The starting design is an 84-residue minibinder that rests mainly on its third and fourth helices against a putative LRR receptor-like serine/threonine-protein kinase from Pentapetalae.

Target, possibly a single domain: MDLSILSQEKFSCNHYKLRFAILVAVIALESVKKSLENPPHDWNGDPCFPSQYSWTGVTCSEGPRIRVVSLNLSNMGLSGSLSPSVANLTALTNIWLGNNSLSGSIPDLSSLKRLEILHLEDNQFSGEIPSSLGSIDSLQEL

Starting binder: LKELEEIINEKIDDSTAKKIVEDFFSRVTDKLKSTGGKLSLNEVVEDVGEAIEDEYDVDSLSYEVKEFVNEAAKALIRYLEENQ

This is the structural model for those sequences.
Amino acid sequence: MDLSILSQEKFSCNHYKLRFAILVAVIALESVKKSLENPPHDWNGDPCFPSQYSWTGVTCSEGPRIRVVSLNLSNMGLSGSLSPSVANLTALTNIWLGNNSLSGSIPDLSSLKRLEILHLEDNQFSGEIPSSLGSIDSLQEL
Amino acid sequence: LKELEEIINEKIDDSTAKKIVEDFFSRVTDKLKSTGGKLSLNEVVEDVGEAIEDEYDVDSLSYEVKEFVNEAAKALIRYLEENQ
Repeated sequence: MDLSILSQEKFSCNHYKLRFAILVAVIALESVKKSLENPPHDWNGDPCFPSQYSWTGVTCSEGPRIRVVSLNLSNMGLSGSLSPSVANLTALTNIWLGNNSLSGSIPDLSSLKRLEILHLEDNQFSGEIPSSLGSIDSLQEL
Repeated sequence: LKELEEIINEKIDDSTAKKIVEDFFSRVTDKLKSTGGKLSLNEVVEDVGEAIEDEYDVDSLSYEVKEFVNEAAKALIRYLEENQ
């Protein structure tokens, strides 16, 4: 067995890659986790780093300026609500939450200026779709 | 915020880590104040965070110190979210 692989794993124990710039997004994802009654079991630790072990359904951009760009939790049997803090993930281009049992209101997502796809179908959301979604010029699919 | 600063002073043995955390705290709070609400907390944290990442060798810190620094920075951000 090649023990250098174990050294690499312990050296990537530097897996705390300090990314101050993304911390609001990290906190937002933690709030989303809290709003879910049954979040994916791997939603622990760093959602983006190392990239091969990012949180299930979370896609982070590559390169030196990592951002959370996609959230895909479709058809995962999720229940609970969608935290309004998801609106703090301002680099998101795609949100897929279809075919779950999410309830409560749909939060105001107008801050997500890069959002192109928002799928919320086949859930148990109540109330109206926020009219502020019309202000998102990038939105192509609802 | 005062309690958060006291925890940092008591828990950080690494003087470089202490400087990084204090610099992050001061620059975030100063920038929020100076922009008068024109920039969101997210925009401020992104700008200051990128500057800190460029100015300090944060990756040279030990795992335990990095974890503490990460938690301290998150605590500040949560505090600011609650008090805006």

The binder's hydrophobic side chains cover the target's Leu18, Phe20, Leu23, Val24 and Ile27. Acidic residues on binder helix 3 face target Arg65 and Arg67, while helix 4 reaches target Tyr16 and Glu30. All structures and binding effects here come from computation, not measurement. Each variant is made from the running best, initially this design, and compared with it.

Problem: What does E64D, in helix 4, do?

Solution: It ranks about the same and is not kept. Neither glutamate nor the shorter aspartate makes a lasting contact with the target.

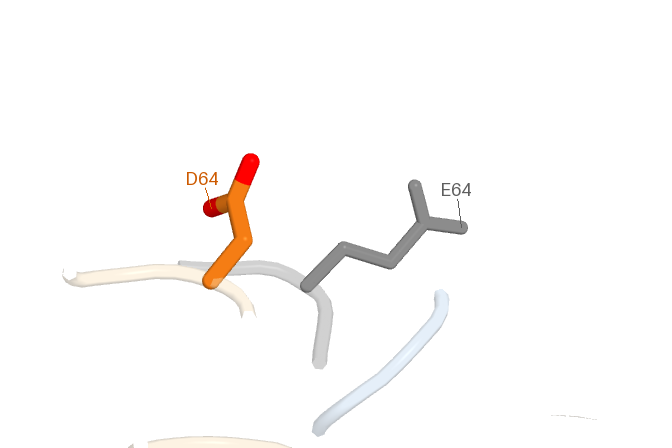
E64D, old side chain gray and new orange, with no target residue near enough to appear in blue. Dashes in these pictures mark polar contacts in a single prediction; the text counts only contacts that most of the models share.

Problem: How does E50D, in helix 3, fare?

Solution: The ranking hardly moves, so Glu50 stays. Both acids form salt bridges with target Arg65 and Arg67, suggesting some freedom in side-chain length.

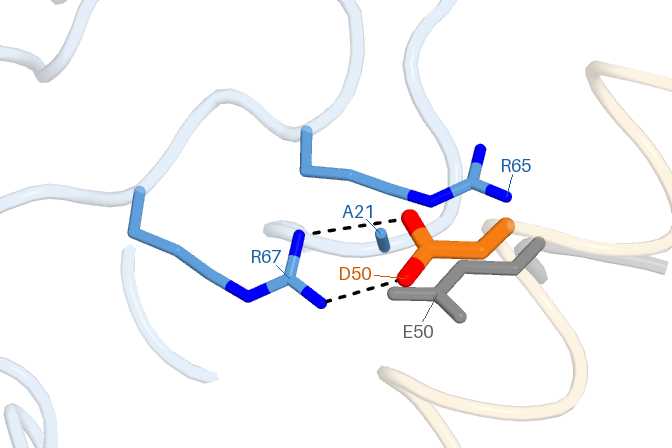
E50D beside target Ala21, Arg65 and Arg67.

Problem: What happens with V69I and N70S, neighbors in helix 4?

Solution: The variant ranks higher and becomes the running best. Ile69 keeps valine's contacts with target Leu18 and Phe20, perhaps filling the space better. Ser70 trades packing against target Tyr16 and Leu18 for a hydrogen bond to that tyrosine. Either substitution could be responsible.

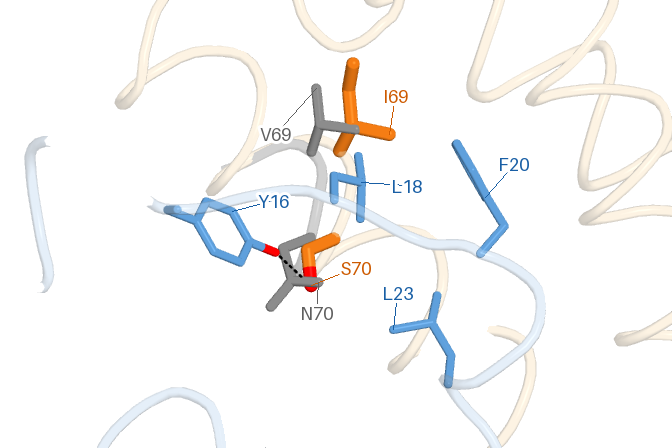
V69I and N70S with target Tyr16, Leu18, Phe20 and Leu23.

Problem: What follows from E53F in helix 3 with E81L in helix 4?

Solution: They are predicted to destabilize the complex greatly. Glu53 hydrogen-bonds to the backbone of target Phe20 and Ala21. Phe53 can only lean on the former, and the binder shifts position. Residue 81 just grazes the target either way, so the lost bonds are the likelier cause.

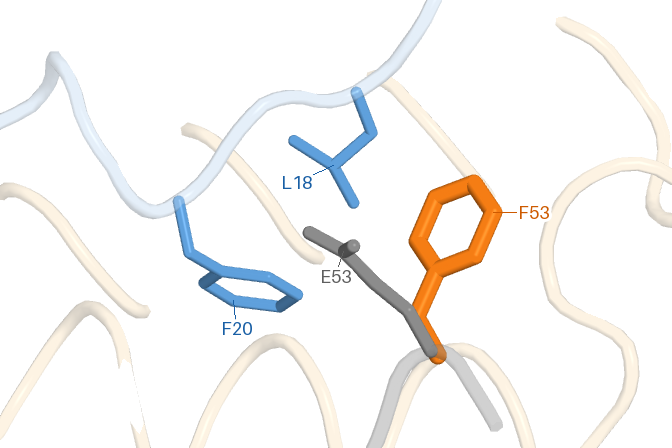
E53F near target Leu18 and Phe20, with the earlier binder overlaid on the variant's pose.

Problem: How do I52Y and I69Y, in helices 3 and 4, compare?

Solution: This variant ranks far lower. Both isoleucines touch target Phe20, where larger, more polar tyrosines may not fit. The variant cannot be placed reliably on the target, so crowding remains a guess.

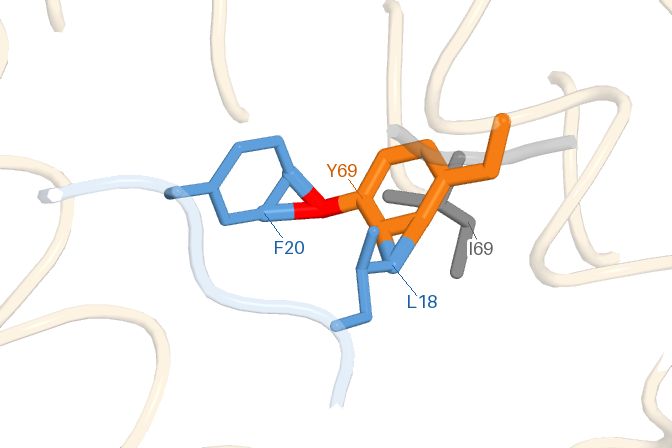
I69Y with target Leu18 and Phe20.

Problem: What is the effect of S70R and L76A, both in helix 4?

Solution: The pair is predicted to stabilize the complex and is carried forward. Arg70 gives up serine's hydrogen bond but lies against target Leu18 and forms a salt bridge with target Asp46. The binder's Glu67 now bonds to target Tyr16. Residue 76 has no steady contact before or after, making the new bridge a plausible, though unisolated, explanation.

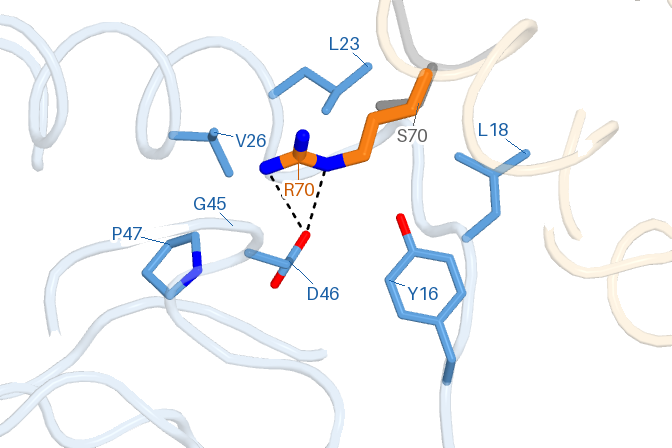
S70R among target Tyr16, Leu18 and Asp46.

Problem: Where does G49W, in helix 3, rank?

Solution: It ranks far lower, with no dependable pose. Gly49 only brushes target Phe20 and Ala21, but this close approach probably leaves no room for tryptophan's rings.

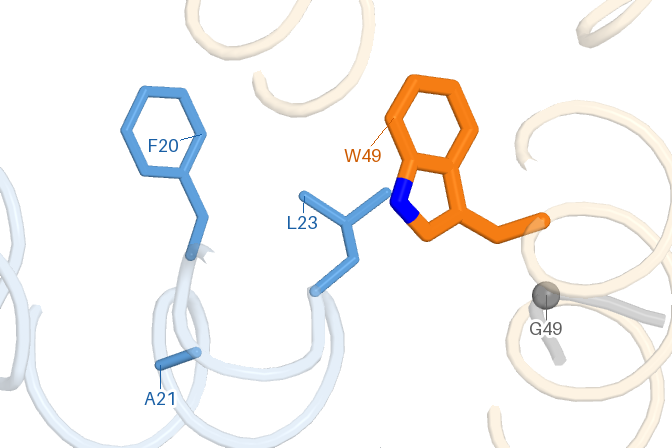
G49W beside target Phe20, Ala21 and Leu23.

Problem: What comes of E46D in helix 3 plus R70H in helix 4?

Solution: A large destabilization is predicted. His70 contacts target Tyr16, Leu18 and Leu23 but loses the bridge to target Asp46. The binder's own Asp46 bridges target Arg65 and Arg67, while its Glu50 loses the latter partner. Either disturbance could matter.

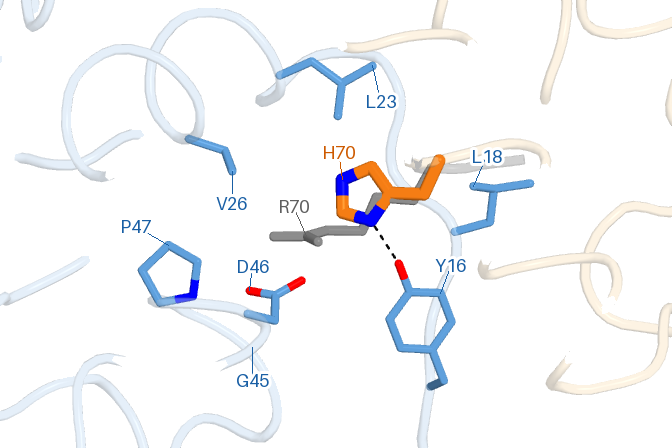
R70H with target Tyr16, Leu18, Leu23 and Asp46.

Problem: What if E50D is combined with A73L, in helix 4?

Solution: The combination ranks far lower. Asp50 keeps both salt bridges. Leu73 adds target Leu23 to alanine's contact with target Phe20, yet the binder's Ile20 and Asn42 lose contacts. Since E50D alone is neutral in the starting design, leucine's bulk probably unsettles the fit.

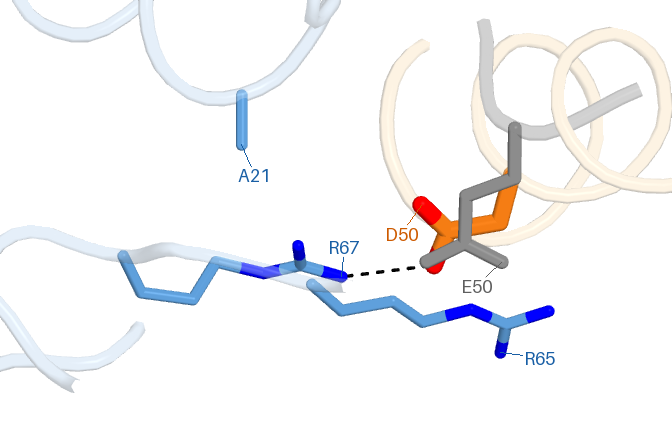
E50D near target Ala21, Arg65 and Arg67.

Problem: How does the complex respond to I77Y, in helix 4?

Solution: The substitution is predicted to destabilize it sharply. Ile77 nestles among target Leu23, Val24 and Ile27, whereas tyrosine keeps only the last, and polar contacts rearrange along binder helix 3. This patch seems to suit a compact aliphatic side chain.

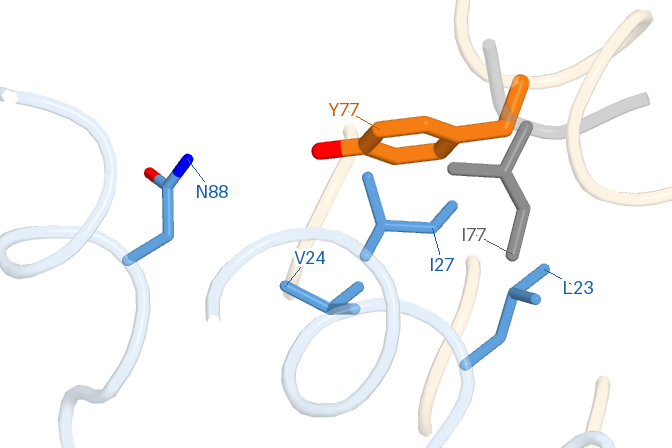
I77Y among target Leu23, Val24, Ile27 and Asn88.

Problem: What do R70N and K74M do to helix 4's fit?

Solution: The variant ranks far lower. Asn70 touches target Tyr16 and Leu18, and Met74 retains lysine's packing against target Leu23, Val26 and Ile27. Both are uncharged, however, and losing the salt bridges to target Asp46 and Glu30 probably explains the drop.

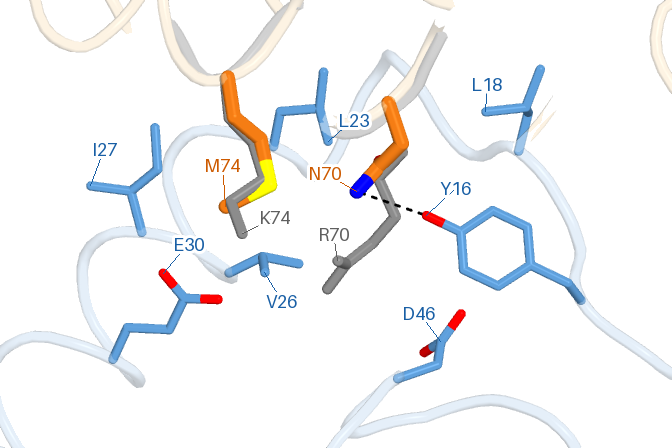
R70N and K74M with target Tyr16, Ile27, Glu30 and Asp46.

Problem: How about E46M in helix 3 with K74V in helix 4?

Solution: Together they are predicted to destabilize the complex severely. Met46 touches target Ala21 and Arg67 but cannot pair with the arginine's charge. Val74 keeps only target Ile27, losing lysine's wider packing and its bridge to target Glu30. The two effects cannot be separated.

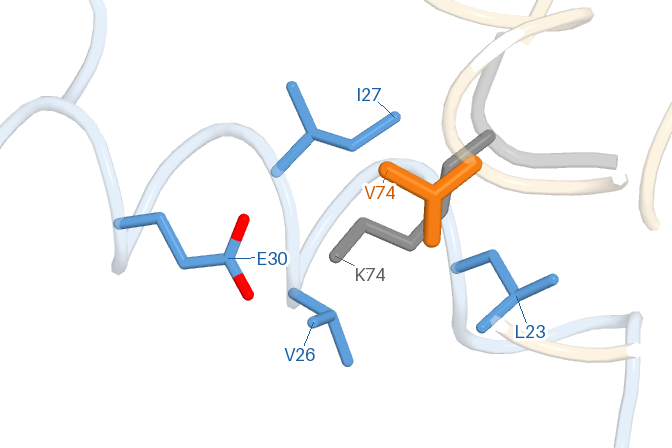
K74V beside target Leu23, Val26, Ile27 and Glu30.

Problem: Where do E50V and E53D, both in helix 3, leave the design?

Solution: It ranks far lower. Asp53 preserves the backbone hydrogen bonds to target Phe20 and Ala21, but Val50 forfeits the bridges to target Arg65 and Arg67, and binder Asn42 loses its hydrogen bonds. The missing charge is a likely cause, although shortening residue 53 may contribute.

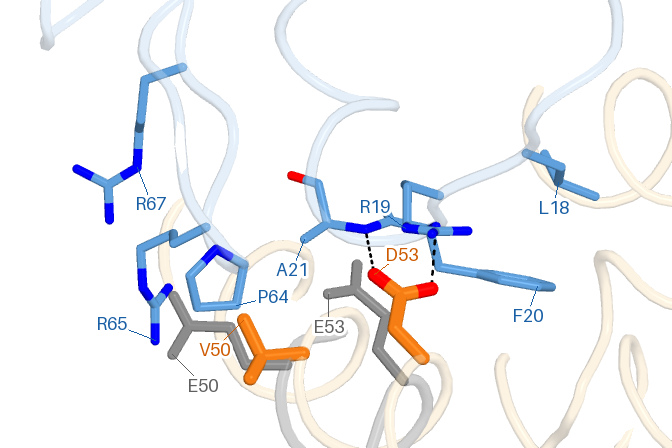
E50V and E53D with target Phe20, Ala21, Arg65 and Arg67.

Problem: What results from Y63W and A73K, in helix 4?

Solution: The pair ranks far lower, and its placement is too uncertain to read contacts. In the running best, Tyr63 lies against target Phe11 and Tyr16, and Ala73 against target Phe20. A long, charged lysine may suit that hydrophobic spot poorly, but the tryptophan could also interfere.

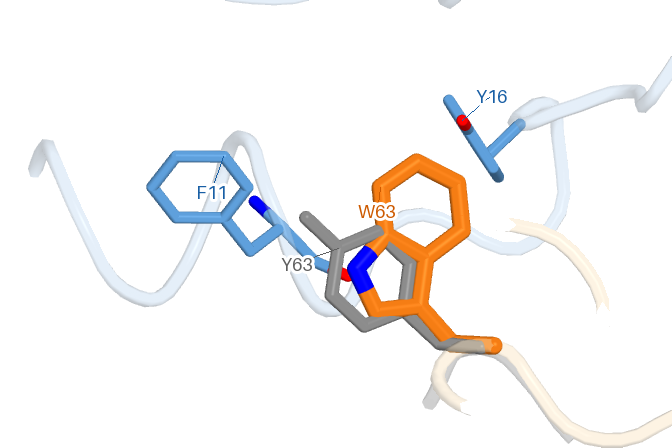
Y63W near target Phe11 and Tyr16, with the variant overlaid on the earlier pose.

Problem: What difference does E67M, in helix 4, make?

Solution: It is predicted to stabilize the complex and joins the running best. Methionine loses glutamate's hydrogen bond to target Tyr16 but still rests against it, as binder Arg70 now does too. Binder Tyr63 exchanges target Phe11 for Cys13. A flexible, nonpolar side chain may suit the target's tyrosine ring better than a carboxylate.

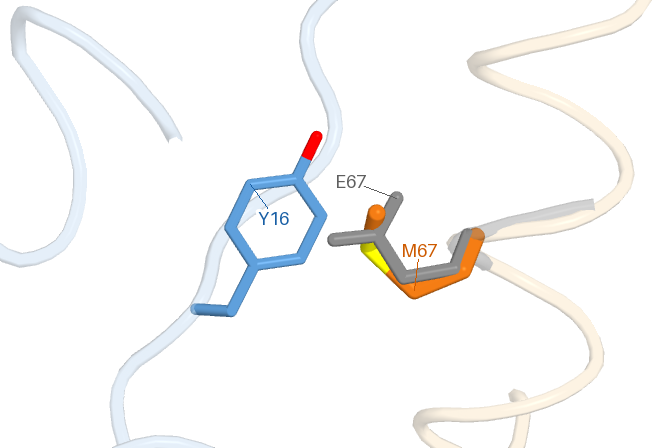
E67M beside target Tyr16.

Problem: How does R70N fare alongside K74H, in helix 4?

Solution: This variant ranks far lower. Asn70 still bonds to target Tyr16, and His74 covers target Leu23, Val26 and Ile27, but the bridges to target Asp46 and Glu30 vanish. Again, packing apparently cannot replace these positive charges.

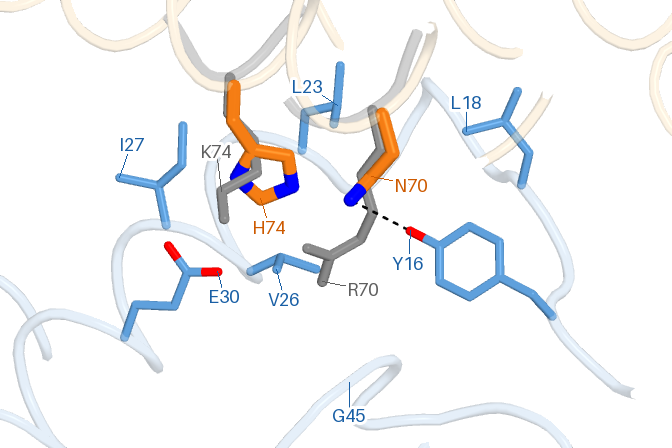
R70N and K74H with target Tyr16, Leu23, Ile27 and Glu30.

The best design overall carries V69I, Arg70 (through N70S, then S70R), L76A and E67M. It ranks far higher than the start, and its interface is predicted with confidence.

Final binder: LKELEEIINEKIDDSTAKKIVEDFFSRVTDKLKSTGGKLSLNEVVEDVGEAIEDEYDVDSLSYEVKMFIREAAKAAIRYLEENQ

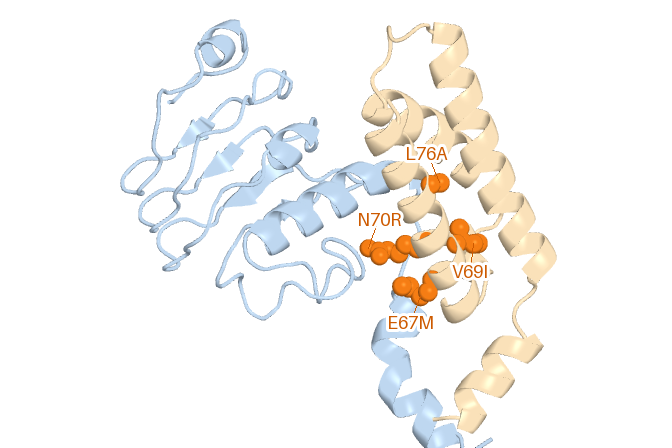
The final complex, target pale blue and binder pale orange, with side chains that differ from the start as orange spheres.

The predictions favor a closely fitted hydrophobic center, with binder Ile52, Ile69 and Ala73 around target Phe20, and binder Ile77 against target Leu23, Val24 and Ile27. Beside target Tyr16, they prefer methionine to glutamate at binder position 67.

Around that center they favor complementary charges, though this evidence comes mostly from paired substitutions. Long, positive side chains at binder positions 70 and 74 reach target Asp46 and Glu30. Acids at binder positions 46 and 50 meet target Arg67 and Arg65, with either length tolerated at 50, and binder Glu53 holds the target backbone at Phe20 and Ala21.

The changes to avoid, by these predictions, are tryptophan at binder position 49, tyrosine at 77 and, less certainly, extra bulk at 73, aromatic rings at 52, 53 or 69, and any exchange of the flanking salt bridges for packing alone.